# Substitutions in a nanobody against an archaeal DUF2299 protein

The target was a DUF2299 domain-containing protein from Archaea, and the binder was a 115-residue nanobody (VHH).

Target sequence: MEDETVPQTTGEARERIKSWLTEERLLKETVEDERLSFHFACEYPVGSGRHMNVFQPKDHEDLIVIFSRIRLVDLHKNALAAMPQKEKERLIWQMRYDLLFRESSFEMEMKEGELEGFRFTRELYADGLNKNLFMDAIRENFKGELYVIWKFQEVFGEGQAARISGPPEPMYC

Starting nanobody: QLQLVESGGGLVQAGGSMRLSCAASRNVSFYEQGWHRQAPGKQRELVAKIELDYIDYADSVKGRFTISRDNTKNTVYLQMNSLKVEDTAVYYCAAGPFWEDDLYWGQGTQVTVSS

Folding the sequences together gives this model.
Amino acid sequence: MEDETVPQTTGEARERIKSWLTEERLLKETVEDERLSFHFACEYPVGSGRHMNVFQPKDHEDLIVIFSRIRLVDLHKNALAAMPQKEKERLIWQMRYDLLFRESSFEMEMKEGELEGFRFTRELYADGLNKNLFMDAIRENFKGELYVIWKFQEVFGEGQAARISGPPEPMYC
Amino acid sequence: QLQLVESGGGLVQAGGSMRLSCAASRNVSFYEQGWHRQAPGKQRELVAKIELDYIDYADSVKGRFTISRDNTKNTVYLQMNSLKVEDTAVYYCAAGPFWEDDLYWGQGTQVTVSS
């Protein structure tokens, strides 16, 4: 069994993570931000149009953050708005419990009291990080997005009509 | 450091139009970008935001304002039509990597709508 070298510096972690993202064809762009040691804008799954971000805050040199977001399409936002309040609250709580025990943290995005989307975050520490653990975290964030997609399909259906308003829906939402 | 520079503000009569521009000092195409405004004595509020293909507007400006961007110029625009006196405010350009409370801000440009 090969022993994986644990990164000891920001530069070493950055180069290892960049290499892994490149090998898996996930890396889309290196993004500059003076508050971050690095920021890789990624696409996961490959060819999906779905964005995932991998970054390290400068004030937390041992921390790697994987971040993704999913926004409800207008069809689902409208369906949720039309739902009786008690039923809507029950659905929201069900989703909270369904997400509670996942490895990625989640946050519900609200606009004027209405659910607009979800954010998923996984925090990793460079000590002991290898490609297997890193890629598991990427997949775990995506499973959060997939949960949202499937939950809304289950509750409201996929819809047969063209979108009534808003920008084009991402391929997997 | 990312720098955001607004331009295009000024005085305009009610019912008129105005276009604001915000030039970024580097590529911000993967950031949320947007416009906020602050009227005298009020809290700063979101006006419009754009992230990739996603665009959203405050209810008070829907149908009157249009956000757009030109990635070749690192510039985001706010086209404001059918202006009302209530639109009078300092308008701020904002950009951030992917969360609202971690935004870079411009210095603001005054928009004054007279009756």
């Amino acid at each position: 069994m090969e022993d994986e070298t644990v990164p000891q510096t920001t530069g070493e972690a950055r180069e290892r993570i960049k290499s892994w993202l490149t090998e898996e064809r996930l890396l889309k762009e290196t993004v500059e931000d003076e508050r971050l040691s690095f920021h890789f804008a990624c696409e996961y799954p490959v060819g999906s149009g779905r964005h995932m971000n991998v970054f390290q805050p400068k004030d937390h040199e041992d921390l790697i953050v994987i971040f993704s977001r999913i926004r409800l399409v207008d069809l689902h936002k409208n369906a949720l708005a039309a739902m009786p309040q008690k039923e809507k609250e029950r659905l929201i709580w069900q989703m909270r419990y369904d997400l509670l025990f996942r490895e990625s943290s989640f946050e519900m995005e609200m606009k004027e009291g209405e659910l607009e989307g979800f954010r998923f975050t996984r925090e990793l520490y460079a000590d002991g990080l290898n490609k297997n653990l890193f890629m598991d975290a990427i997949r775990e964030n995506f499973k959060g997005e997939l949960y949202v997609i499937w939950k809304f399909q289950e509750v409201f259906g996929e819809g047969q009509a063209a979108r009534i308003s808003g920008p084009p829906e991402p391929m997997y939402c | 450091q990312l720098q955001l520079v607004e331009s295009g503000g000024g005085l305009v009569q009610a019912g008129g139009s105005m276009r604001l521009s915000c030039a970024a000092s580097r590529n911000v195409s993967f950031y949320e970008q947007g416009w906020h405004r602050q009227a005298p004595g009020k809290q700063r509020e979101l006006v419009a935001k754009i992230e990739l293909d996603y665009i959203d507007y405050a209810d008070s400006v829907k149908g009157r304002f249009t956000i757009s961007r030109d990635n070749t110029k690192n510039t985001v625009y706010l086209q404001m039509n059918s202006l009302k006196v209530e639109d009078t405010a300092v308008y701020y350009c904002a950009a951030g990597p992917f969360w609202e409370d971690d935004l870079y801000w411009g210095q603001g440009t005054q928009v004054t709508v007279s009756s």

Residues are numbered sequentially along each chain, not by an antibody scheme. All structures and effects on binding were computed from models of the complex rather than measured.

The site on the target spanned several strands and adjoining loops. One loop carried the acidic E32, D33 and E34, followed by R35 and L36. The strands presented nonpolar and polar side chains, including V31, H39, A41, H51, N53, F55 and F67, along with the basic R69, R71, K111 and R119.

## Step 1: E51→K

Binder E51, in CDR2, formed salt bridges with target R69 and R71. The E51→K variant was predicted to bind less tightly than the starting design and was set aside. It could not be placed reliably on the target. Reversing the charge probably turned attraction to the arginines into repulsion.

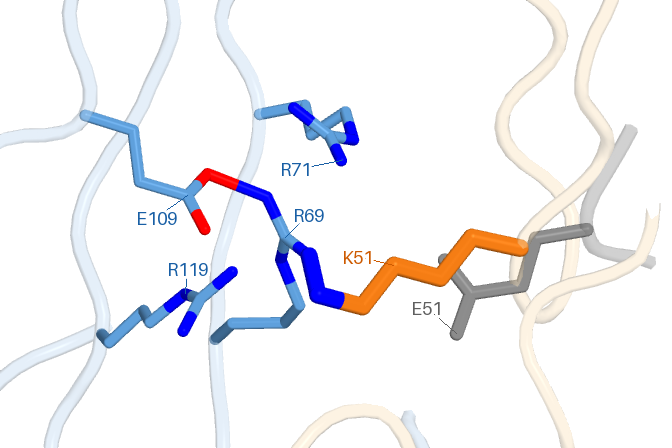
E51→K beside target R69, R71, E109 and R119, with the old side chain gray, the new one orange and target residues blue. These views use one predicted model apiece and draw its polar contacts as dashes; the text follows the consensus of the predictions, so the two can differ.

## Step 2: Y104→F

In CDR3, Y104 hydrogen-bonded to target D33, E34 and R35 and lay against the latter two. The Y104→F mutant was expected to bind less avidly than the starting design, so tyrosine stayed. Its binding position was uncertain. Phenylalanine lacks only the hydroxyl, which suggested that this group helped hold the charged target loop.

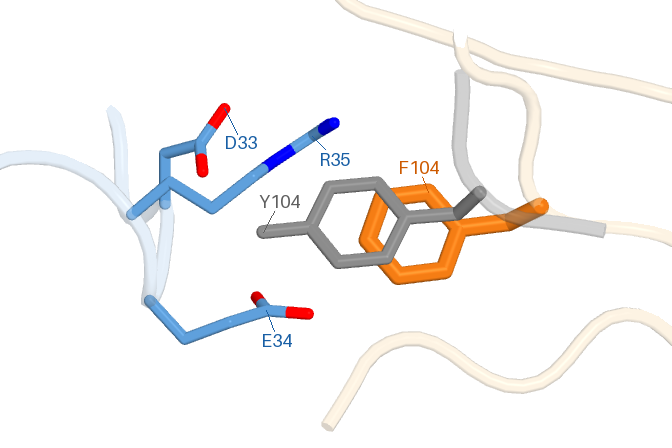
Y104→F with target D33, E34 and R35.

## Step 3: P97→L

P97 of CDR3 only grazed target D33 and R35. Variant P97→L was computed to be affinity-enhancing and became the best design so far. Leucine rested against target D33 and L36, although binder R26 lost its packing with target E32. The longer nonpolar side chain probably filled space that proline could not reach.

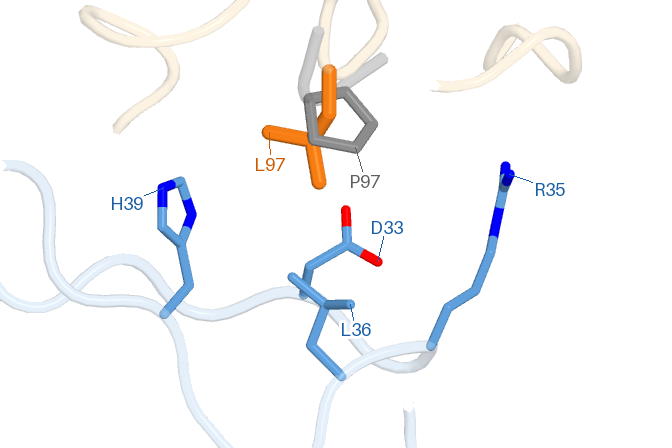
P97→L with target D33, R35, L36 and H39.

## Step 4: F30→Y

F30, in CDR1, lay across target E29, V31 and A41. The modelled F30→Y complex was about as tight as that of the best design so far, and the substitution was not adopted at this step. Tyrosine kept the same partners, suggesting room for a hydroxyl. Elsewhere, binder R26 regained its packing with target E32, while binder L97 lost contact with target L36.

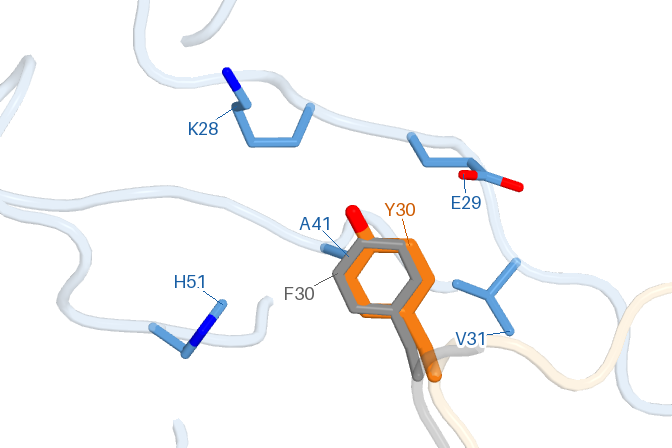
F30→Y with target K28, E29, V31, A41 and H51.

## Step 5: F98→P

F98 of CDR3 leaned against target F67 and R69, and its backbone hydrogen-bonded to target R119. The F98→P mutant was expected to bind more avidly than the best design so far and was carried forward with P97→L. Proline still touched F67, while the backbone bond moved to R69. A bulky ring was apparently unnecessary here, and removing it may have let the loop settle better.

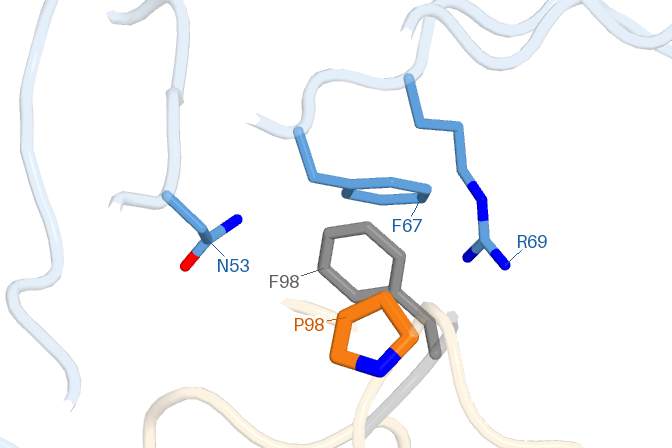
F98→P with target N53, F67 and R69.

## Step 6: P98→E

The newly installed P98 contacted target F67 and bonded through its backbone to target R69. Variant P98→E was predicted to be affinity-preserving, and proline was retained. Glutamate lay against F67, hydrogen-bonded to target N53 and made a backbone bond to target R119. The position therefore did not seem to depend on proline's rigidity.

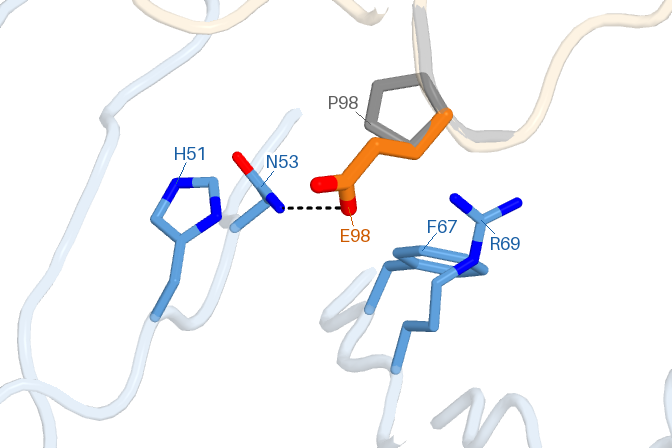
P98→E with target H51, N53, F67 and R69.

## Step 7: P98→F/W99→Y

In CDR3, P98 engaged target F67 and R69, while W99 nestled among target H39, N53, F55 and F67. The P98→F/W99→Y variant was modelled as binding far less tightly than the best design so far and was dropped. F98 touched target N53, F55 and F67 and kept the backbone bond to R69, but Y99 reached only F55, and binder L97 lost target L36. Reduced packing at position 99 may have added to the cost of restoring F98, although W99→Y was not tested alone.

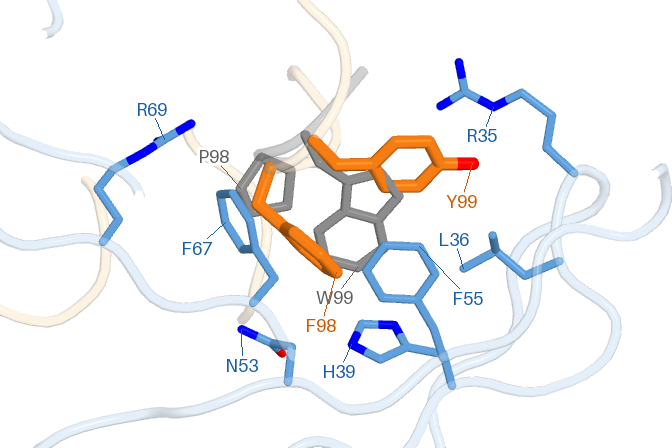
P98→F/W99→Y with target residues including H39, N53, F55, F67 and R69.

## Step 8: F30→Y/Y31→H

Within CDR1, F30 covered target E29, V31 and A41, and Y31 hydrogen-bonded to target D33 and the backbone of target E32. The F30→Y/Y31→H mutant was expected to bind far less avidly than the best design so far and was discarded. The nanobody sat differently, with H31 against target R71 and Y30 lacking a stable partner. Since F30→Y alone had been tolerated, loss of the Y31 hydrogen bonds was the likelier cause.

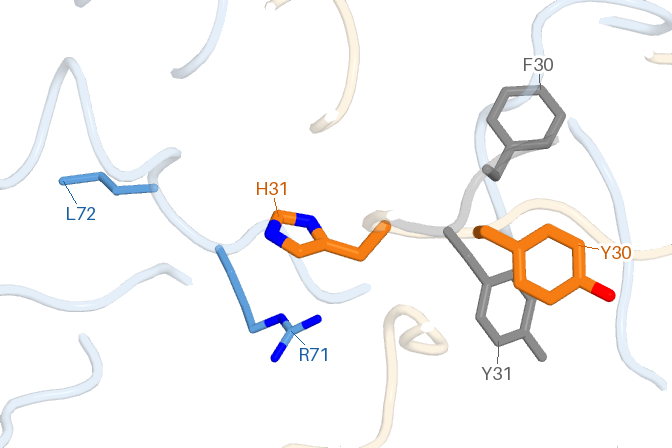
F30→Y/Y31→H near target R71 and L72, with the previous binder superposed on the new pose.

## Step 9: R26→S

R26 of CDR1 formed salt bridges with target D33 and E34 and a hydrogen bond to the backbone of target E32. Variant R26→S was computed to be affinity-preserving and was not carried forward. Serine made no persistent contact with the target. The arginine's interactions may have been worth little, as is common for ion pairs that compete with water.

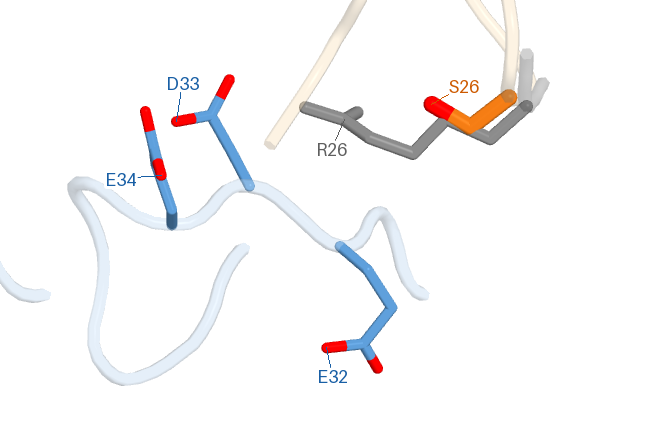
R26→S with target E32, D33 and E34.

## Step 10: W99→L

The indole of binder W99 contacted target H39, N53, F55 and F67. The W99→L variant was predicted to bind far less tightly than the best design so far, so tryptophan remained. No dependable arrangement of the complex emerged. Leucine is also nonpolar, so this largely aromatic patch probably needed the breadth of a flat ring.

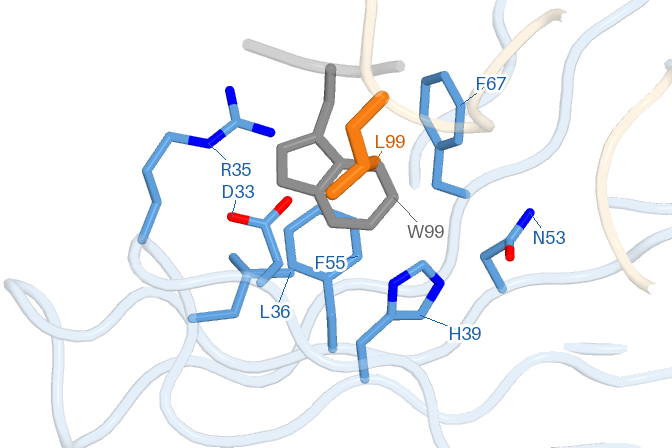
W99→L with target residues including L36, H39, N53, F55 and F67.

## Step 11: L97→K

Binder L97 sat against target D33 and L36. The L97→K mutant was expected to bind much less avidly than the best design so far and was rejected. Its placement was too uncertain to assign contacts. Despite the nearby acidic D33, lysine may have been costly to bury beside L36 or been repelled by target R35.

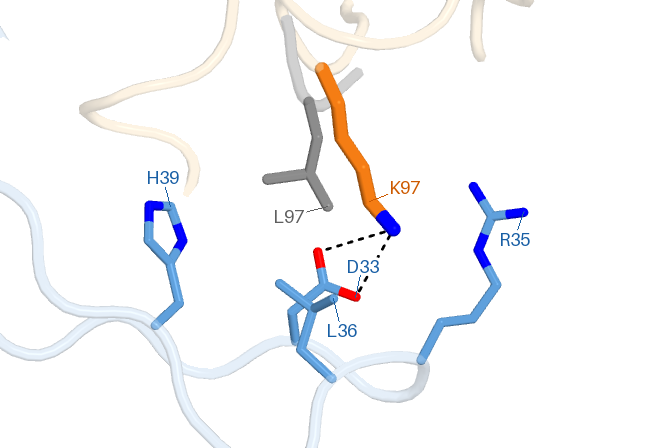
L97→K with target D33, R35, L36 and H39.

## Step 12: W99→L/Y104→S

In CDR3, W99 occupied the patch around target F55, and Y104 held target D33, E34 and R35. Variant W99→L/Y104→S was computed to be strongly affinity-lowering and was not kept. In an altered binding orientation, L99 touched target H39, F55 and F67, while S104 had no lasting partner. Both positions had been sensitive to single substitutions, but serine's share of this loss could not be separated.

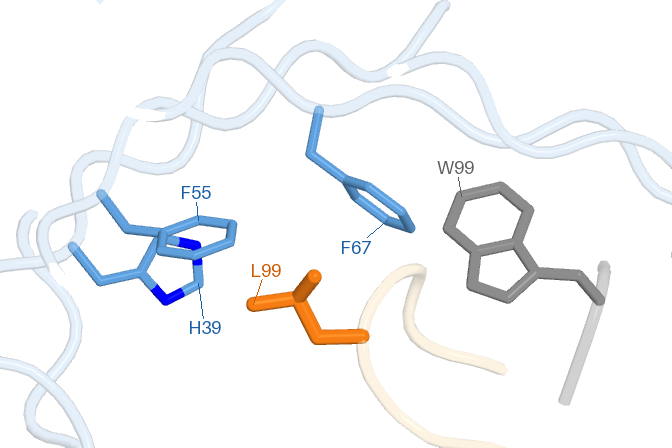
W99→L near target H39, F55 and F67, with the previous binder superposed on the new pose.

## Step 13: R26→K

Binder R26 paired with target D33 and E34 and bonded to the backbone of target E32. The modelled R26→K complex was about as tight as that of the best design so far, and arginine stayed. Lysine kept the bond to E32 but not the salt bridges, again suggesting that they contributed little.

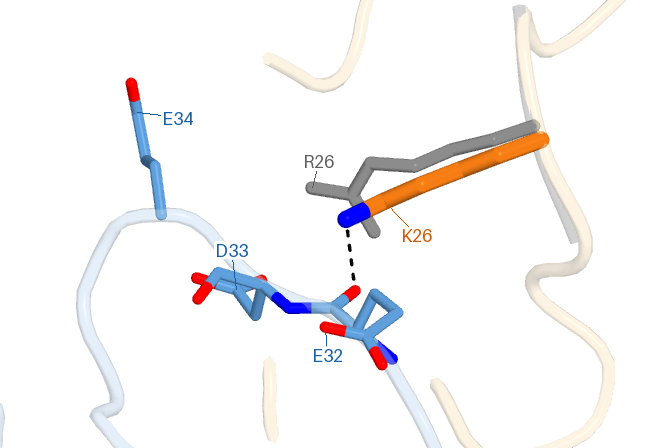
R26→K with target E32, D33 and E34.

## Step 14: F30→Y

Binder F30, still against target E29, V31 and A41, was replaced again, now in the design carrying P98. The F30→Y mutant was expected to bind more avidly than the best design so far and was adopted. Tyrosine touched the same residues. The contacts explained neither the gain nor the difference from step 4.

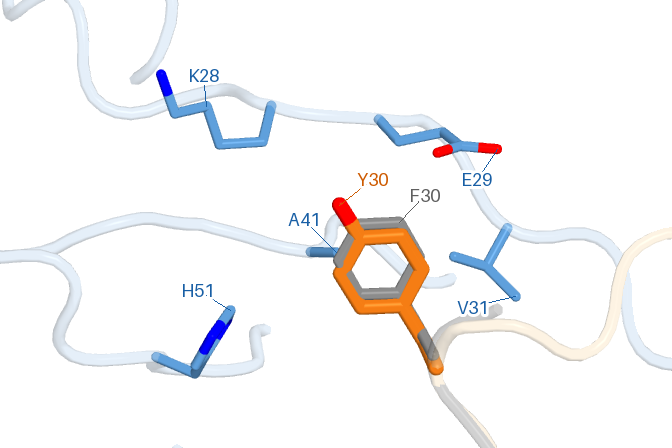
F30→Y beside target K28, E29, V31, A41 and H51.

## Step 15: N27→S

N27, in CDR1, hydrogen-bonded to target E29. Variant N27→S was predicted to be affinity-preserving, and asparagine was retained. Serine only brushed E29, while the backbone of binder P98 gained a hydrogen bond to target R119. The lost bond was probably either minor or offset by the new one.

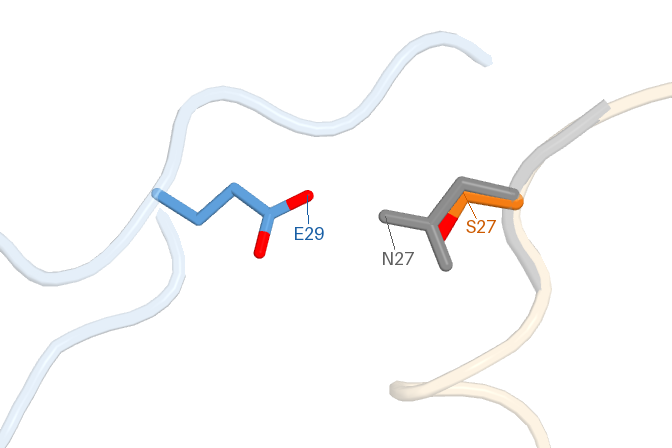
N27→S with target E29.

## Step 16: W99→F

Binder W99 again lay among target H39, N53, F55 and F67. The W99→F variant was modelled as binding about as tightly as the best design so far, which kept its tryptophan. Phenylalanine preserved these contacts and added target L36, although binder P98 lost its backbone bond to target R69. Set against the leucine result, this suggested that a nonpolar aromatic face mattered more than the indole itself.

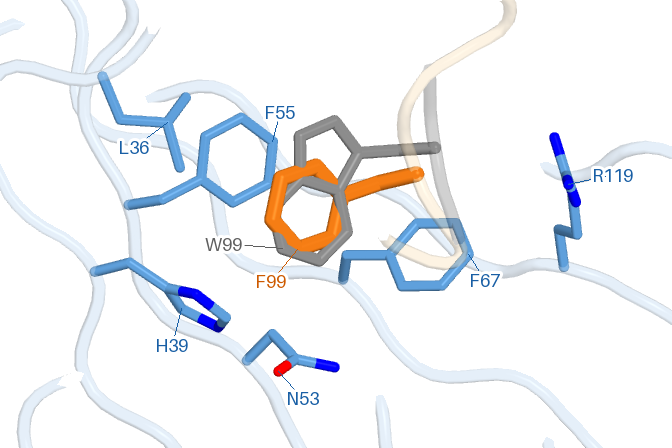
W99→F with target L36, H39, N53, F55, F67 and R119.

## Step 17: Q33→M/L52→H

Q33 of CDR1 had no consistent target contact, and L52 of CDR2 rested on target H51. The Q33→M/L52→H mutant was expected to bind more avidly than the best design so far, and both substitutions were carried forward.

M33 likewise lacked a target partner, and H52 still met target H51. Binder P98 gained packing against target R69 and moved its backbone bond from R69 to target R119, while contact with target L36 passed from binder L97 to W99. Contact between the histidine rings or an indirect effect of methionine on CDR3 may have helped, but neither substitution was tested alone.

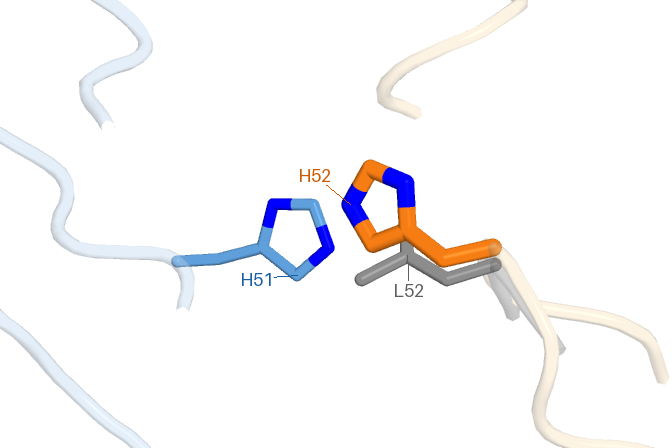
L52→H with target H51.

## Step 18: H52→G/L97→H

Binder H52 lay against target H51, and binder L97 against target D33. Variant H52→G/L97→H was computed to be strongly affinity-lowering and was set aside. G52 held no steady contact, and H97 only skimmed target D33 and H39. Binder W99 lost its packing with target L36, as did binder Y104 with target D33, although binder K49 no longer sat near the like-charged target R71. Poorer packing in both loops was a plausible cause, with each substitution's share unresolved.

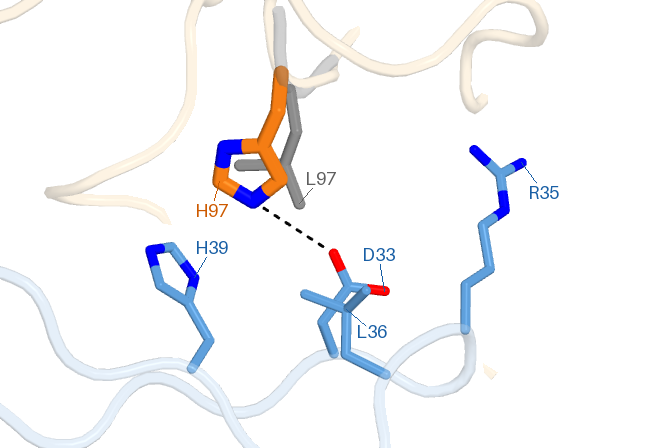
L97→H with target D33, R35, L36 and H39.

## Final design: F30→Y/Q33→M/L52→H/P97→L/F98→P

The best design overall came from step 17. It was predicted to bind far better than the starting nanobody, and its interface was modelled with confidence.

Final sequence: QLQLVESGGGLVQAGGSMRLSCAASRNVSYYEMGWHRQAPGKQRELVAKIEHDYIDYADSVKGRFTISRDNTKNTVYLQMNSLKVEDTAVYYCAAGLPWEDDLYWGQGTQVTVSS

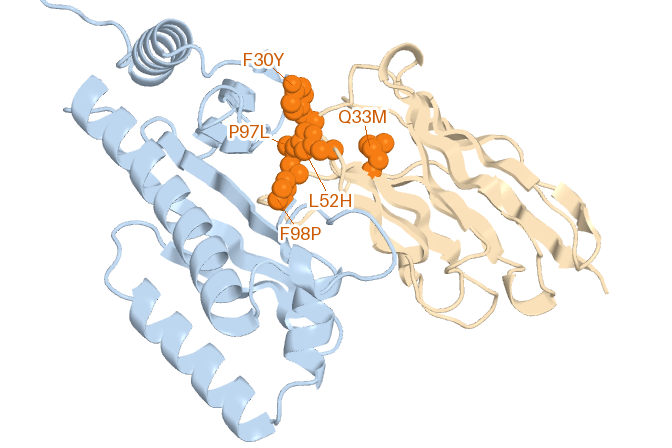
The final complex, with the target pale blue, the binder pale orange and side chains that differ from the start as orange spheres.

## What the predictions favored

The predictions favored a binder whose CDR3 packed closely against the target: nonpolar leucine at 97, proline or glutamate rather than phenylalanine at 98, and tryptophan or phenylalanine at 99, facing target F55 and F67. They also favored tyrosine at binder 104, and probably at 31, for hydrogen bonds to the acidic target loop, and glutamate at binder 51 opposite target R69 and R71.

Tyrosine at binder 30 was neutral or helpful depending on the background, and binder M33 and H52 were supported only as a pair. Binder positions 26 and 27 tolerated the substitutions tried. The predictions argued against lysine at binder 51 or 97, leucine at 99 and loss of the hydroxyl at 104. Binder H31, G52, H97, Y99 and S104 were also disfavored, but each was seen only within a double substitution.